# Shaping a nanobody against polyhydroxyalkanoic acid synthase

Our target was a protein from Alphaproteobacteria listed as polyhydroxyalkanoic acid synthase, possibly just one domain of it. The site was a largely hydrophobic patch of helical surface, together with a neighbouring loop and strand.

Here is the target: MPKPLTLSIPHSLGRAEAKRRLVDGMGEARARLSTVAASVDDSWTDDRLNFRVVALAQTIAGHIDVLDDSVEMEVQLPWALALLADKIKNKVSRQGTLMLEKK

And here is the starting nanobody: QVQLVESGGGLVQAGGSLRLSCAASGFTSSFRIVHWYRQAPGKEREWVAAILVISGTTHYADSVKGRFTISRDNAKNTVYLQMNSLKPEDTAVYYCNVVAIDSDLNVSQYWGQGTQVTVSA

Every structure and binding outcome you will meet was computed, and none was measured. Residues are numbered sequentially along each chain, with no antibody numbering scheme. At each step, a script mutated the best nanobody so far, which I'll call the baseline.

## Step 1: F31→W

With F31→W in CDR1, the complex was predicted to form less readily. The phenylalanine had rested against target L84. The larger tryptophan gave no reliable pose, so contacts could not tell us why, and we kept the starting design.

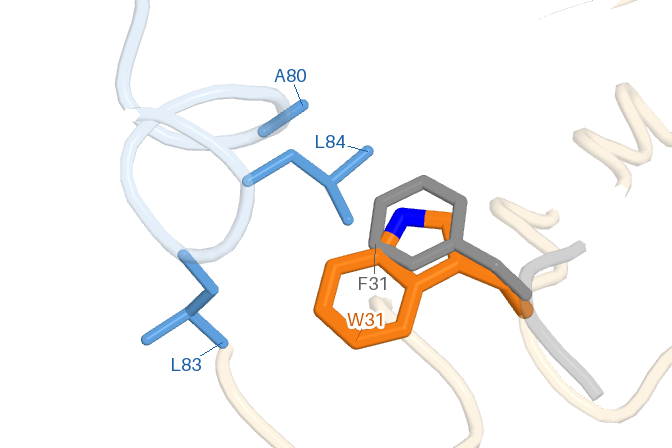
F31→W near target A80, L83 and L84, with the old side chain gray, the new one orange and target residues blue, as in all the close-ups. Throughout, dashed lines are the polar contacts of just the one model drawn; only those that persist from model to model count as bonds in the text.

## Step 2: F31→Y, T57→M and H59→F

With F31→Y, T57→M and H59→F in place, predicted binding was worse than the baseline's. In CDR2, T57 and H59 had both touched target W79, and H59 had made a hydrogen bond that phenylalanine cannot. That loss may have mattered, but the pose was uncertain and no mutation was isolated.

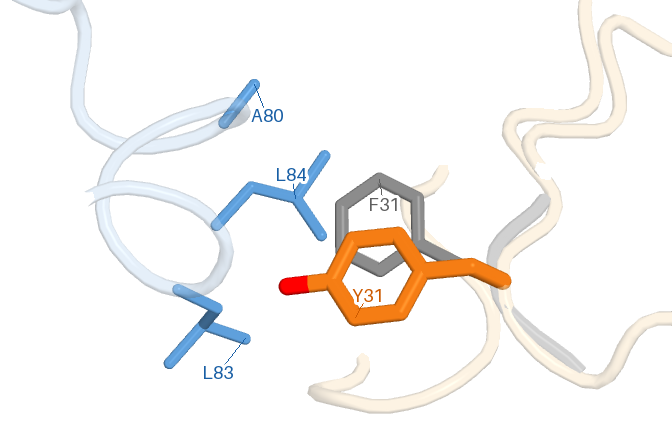
F31→Y beside target A80, L83 and L84.

## Step 3: V99→G

V99→G in CDR3 appeared to improve predicted binding, and became the baseline. Valine had pressed on target L56, which glycine hardly reached. Meanwhile, binder Q109 picked up L56, and binder L52 met target L83. Removing a side chain perhaps let the surfaces settle together differently.

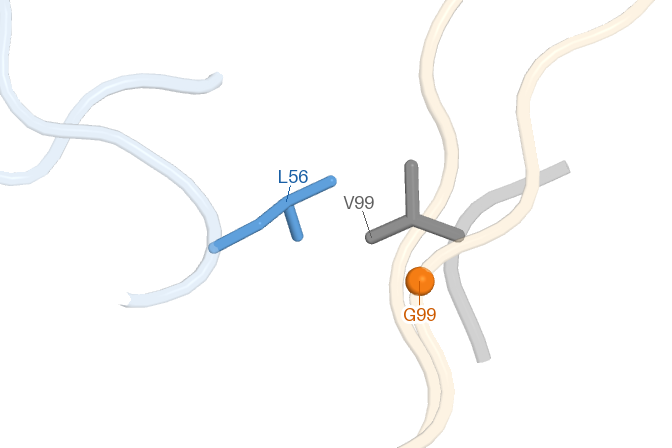
V99→G next to target L56.

## Step 4: F31→W

Judged against this new baseline, F31→W conferred improved predicted binding, and we carried it forward. Where phenylalanine had lain on target L84, tryptophan spread across L56, A80, L81 and L84 and hydrogen-bonded to the backbone of A80. Binder I33 traded target A80 for W79, and L52 let go of L83.

Notice that this was the mutation from step 1, now with glycine at 99. Presumably the glycine allowed a fit that could accommodate the big ring.

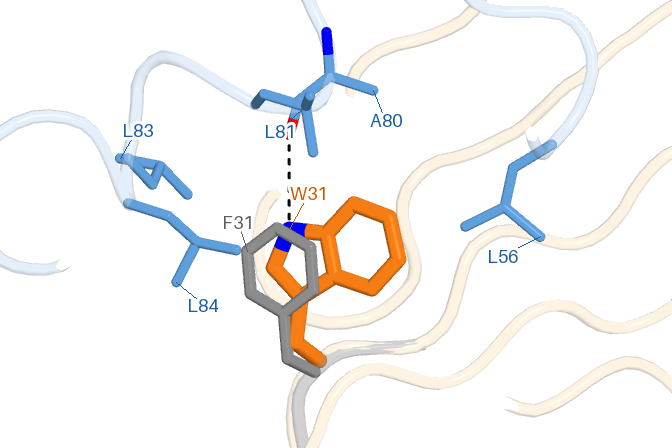
F31→W among target L56, A80, L81, L83 and L84.

## Step 5: W31→L, L52→N and Q109→D

After W31→L, L52→N and Q109→D, the complex was expected to form far less readily, and no dependable pose emerged. Leucine lacked tryptophan's breadth and hydrogen-bond donor. Asparagine replaced a greasy contact with target W79 and A80, and aspartate put a charge where glutamine had met target L56. Any of these could have hurt.

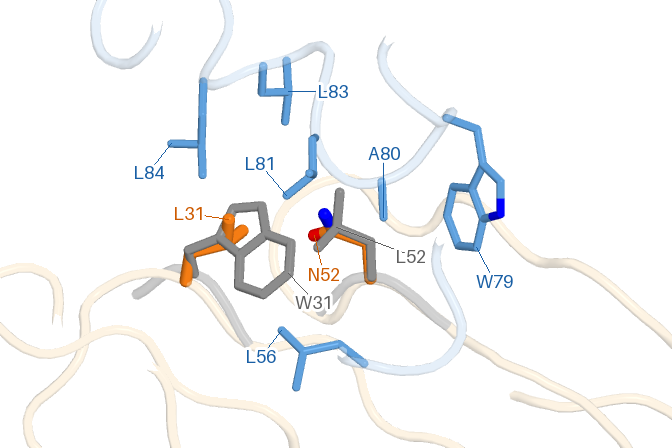
W31→L and L52→N laid onto the earlier pose, with target L56, W79, A80, L81 and L84.

## Step 6: S55→R

With S55→R in CDR2, the modelled nanobody engaged the target about as well as the baseline did. Serine had only grazed target L83. The longer arginine lay against it, but binder A50 lost target W79, perhaps offsetting the gain. We stayed with serine.

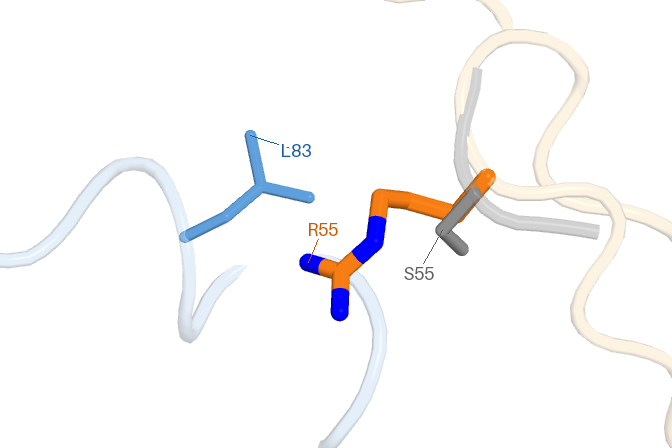
S55→R beside target L83.

## Step 7: L52→V, I54→S and S55→A

Together, L52→V, I54→S and S55→A appeared to impair predicted binding. Valine still touched target W79 and A80, and the other two positions still skimmed L83. These unchanged contacts did not explain the decline.

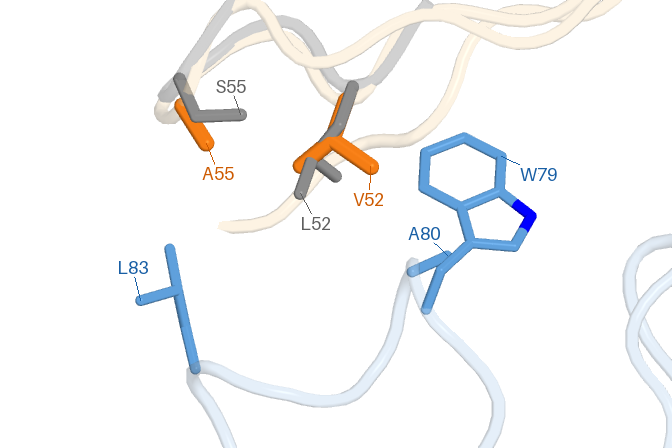
L52→V and S55→A near target W79, A80 and L83.

## Step 8: V107→I

Against the baseline, V107→I in CDR3 conferred essentially no change in predicted binding. Both hydrophobic side chains sat on target V36 and L56. Binder Q109 gained a hydrogen bond to the V36 backbone without evident benefit, and valine stayed.

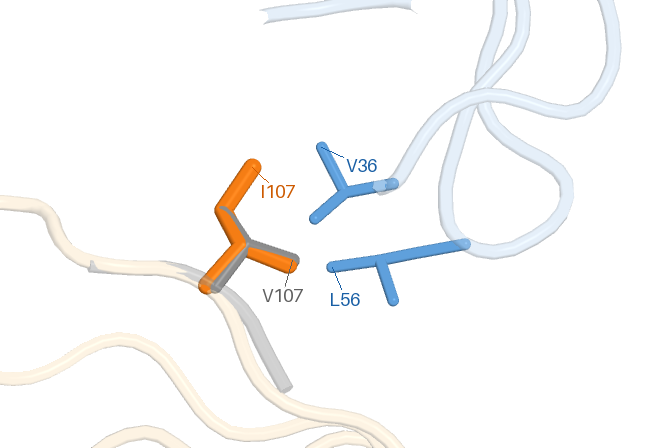
V107→I against target V36 and L56.

## Step 9: T57→E, T58→S and S103→D

With T57→E, T58→S and S103→D, the complex was predicted to form more readily, and all three entered the baseline. In CDR3, S103 had merely brushed target K87, whereas the negative aspartate formed a salt bridge with it. Binder E57 kept threonine's contact with target W79, A50 lost its own, and position 58 still had no lasting partner. The salt bridge was a tempting explanation, but this step could not assign credit.

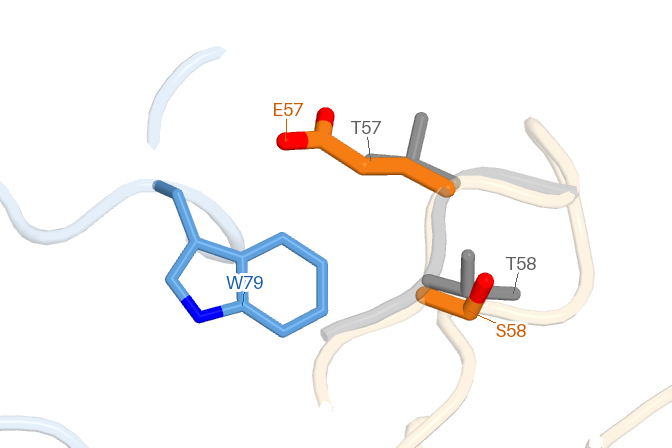
T57→E and T58→S near target W79.

## Step 10: S29→E, W31→Y and G99→V

With S29→E, W31→Y and G99→V in place, computed binding fell below the baseline's. Position 29 stayed out of steady contact. Tyrosine kept the hydrogen bond to target A80 and touched L83 and L84, but missed L56 and L81. Valine regained L56, while binder I33 slipped from L56 and W79 back to A80. Undoing the pairing of W31 with G99 was a plausible cause.

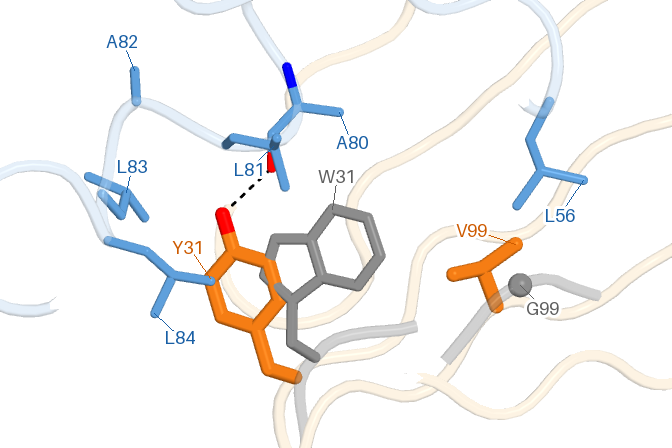
W31→Y and G99→V with target L56, A80, L81, L83 and L84.

## Step 11: W31→M, I33→W and I51→M

W31→M, I33→W and I51→M appeared to impair predicted binding severely. Methionine at 31 reached only target L83 and L84. The tryptophan at 33 took over A80, L81 and the backbone hydrogen bond, but gave up isoleucine's contacts with target L56, Q58 and W79. Binder L52 lost A80, and position 51 remained marginal. A tryptophan here apparently could not stand in for the original pair.

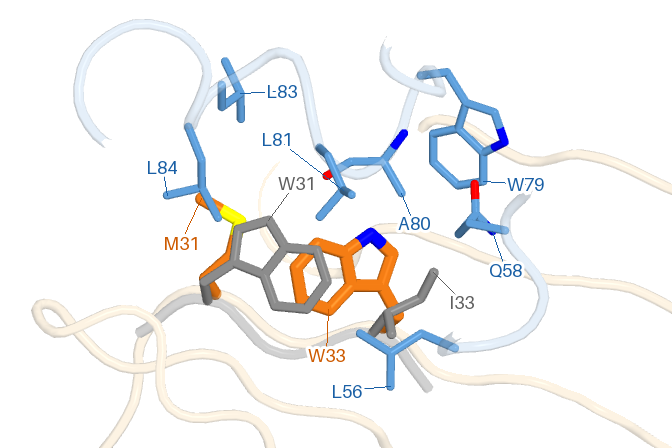
I33→W and W31→M among target L56, Q58, W79, A80, L81 and L84.

## Step 12: I51→L

Relative to the baseline, I51→L in CDR2 made no real difference to predicted binding. Isoleucine had scarcely reached target W79, and leucine made no steady contact, so little seemed at stake. We kept isoleucine.

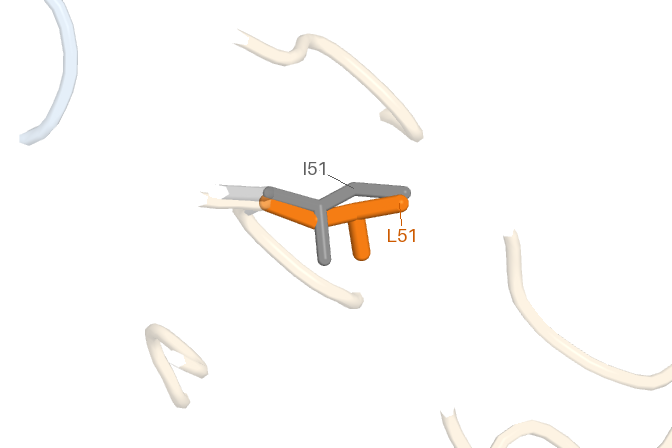
I51→L, with no target residue near enough to draw.

## Step 13: E57→V, D103→S and L105→D

After E57→V, D103→S and L105→D, the complex was expected to form much less readily, and the pose became unreliable. The mutations altered a contact with target W79, removed the salt bridge partner of K87, and replaced a leucine lying against K87, I88 and K91. Lysines have greasy stems as well as charged tips, so aspartate may have been a poor substitute at 105, though it was never tested alone.

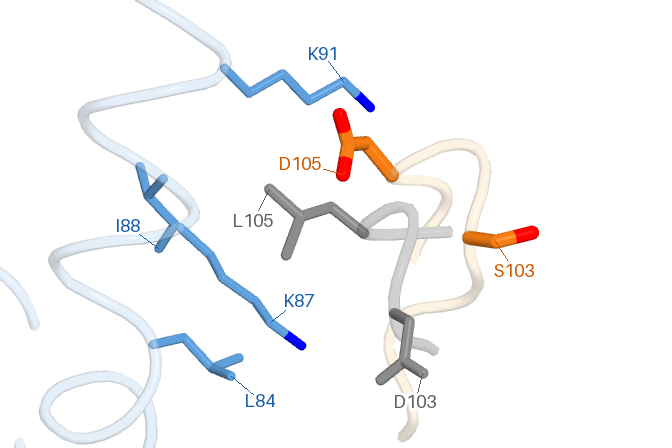
L105→D and D103→S laid onto the earlier pose, with target L84, K87, I88 and K91.

## Step 14: Q109→Y

With Q109→Y in CDR3, the target was predicted to be engaged worse than by the baseline. Glutamine had leaned on target L56. Tyrosine touched both V36 and L56 and hydrogen-bonded to their backbones. So the interface looked richer, and the contacts left the result unexplained.

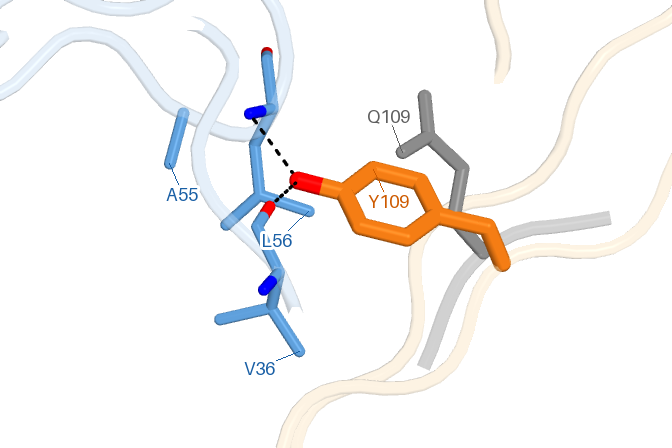
Q109→Y beside target V36, A55 and L56.

## Step 15: I101→R

I101→R in CDR3 appeared to impair predicted binding drastically, leaving no trustworthy pose. Isoleucine had nestled against target L56 and L84. A long, positively charged side chain probably suited those leucines badly, especially with target K87 nearby.

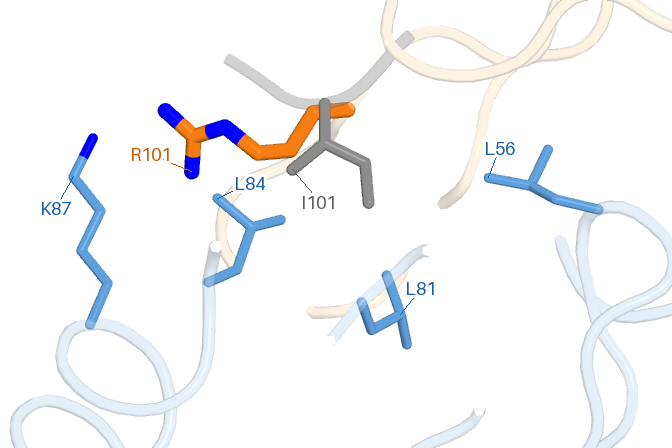
I101→R laid onto the earlier pose, with target L56, L81, L84 and K87.

## Step 16: I33→F

Judged against the baseline, I33→F in CDR1 conferred greatly diminished predicted binding. Phenylalanine kept target L56, Q58 and W79 and added A80, and binder Q109 gained a hydrogen bond to the V36 backbone. But binder I101 lost L56. Together with step 11, this suggested that an aromatic ring at 33 crowded its neighbours.

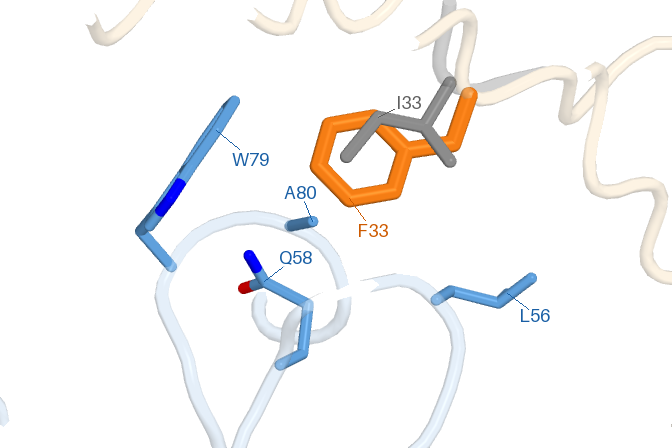
I33→F against target L56, Q58, W79 and A80.

## Step 17: D103→N

With D103→N, the complex was predicted to form about as readily. The salt bridge with target K87 became a hydrogen bond, suggesting that a neutral polar partner could serve too. Aspartate remained.

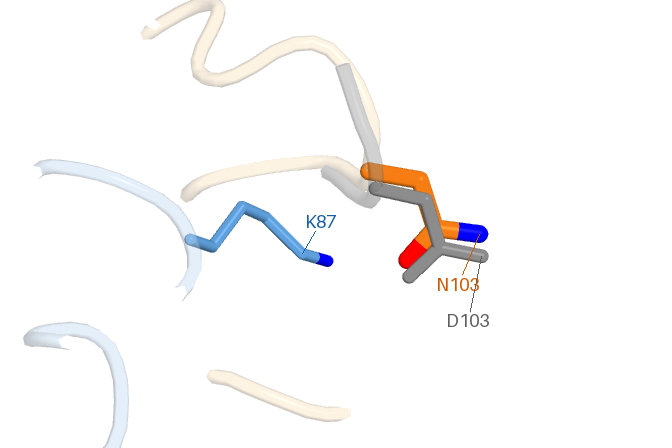
D103→N next to target K87.

## What this target wants

The best design was the one from step 9, carrying F31→W, T57→E, T58→S, V99→G and S103→D. Its modelled interface was confident, and its predicted binding was far better than at the start.

Here is its sequence: QVQLVESGGGLVQAGGSLRLSCAASGFTSSWRIVHWYRQAPGKEREWVAAILVISGESHYADSVKGRFTISRDNAKNTVYLQMNSLKPEDTAVYYCNVGAIDDDLNVSQYWGQGTQVTVSA

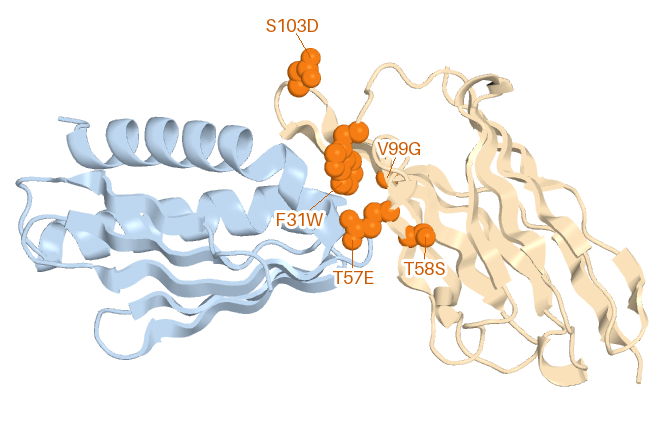
The final complex, with the target pale blue, the binder pale orange and side chains that differ from the start as orange spheres.

So what did the predictions favor? At the centre, they favored tryptophan at binder position 31, covering target L56, A80, L81 and L84 and bonding to the A80 backbone, provided glycine sat at 99. Around it they favored branched hydrophobic residues: I33 on target L56, Q58 and W79, I101 on L56 and L84, and valine or isoleucine at 107 on V36 and L56.

The favored design also surrounded target W79 with binder L52, E57 and H59, and met the L56 backbone with H35. At the target's lysines, it placed L105 along K87, I88 and K91, the D104 backbone against K91, and aspartate at 103 against K87, where asparagine did about as well.

The predictions argued against aromatic rings at 33, arginine at 101 and tyrosine at 109, and, less directly, against shrinking W31 or charging L105. Above all, they favored side chains that fitted with their neighbours, since extra contacts alone did not guarantee a better design.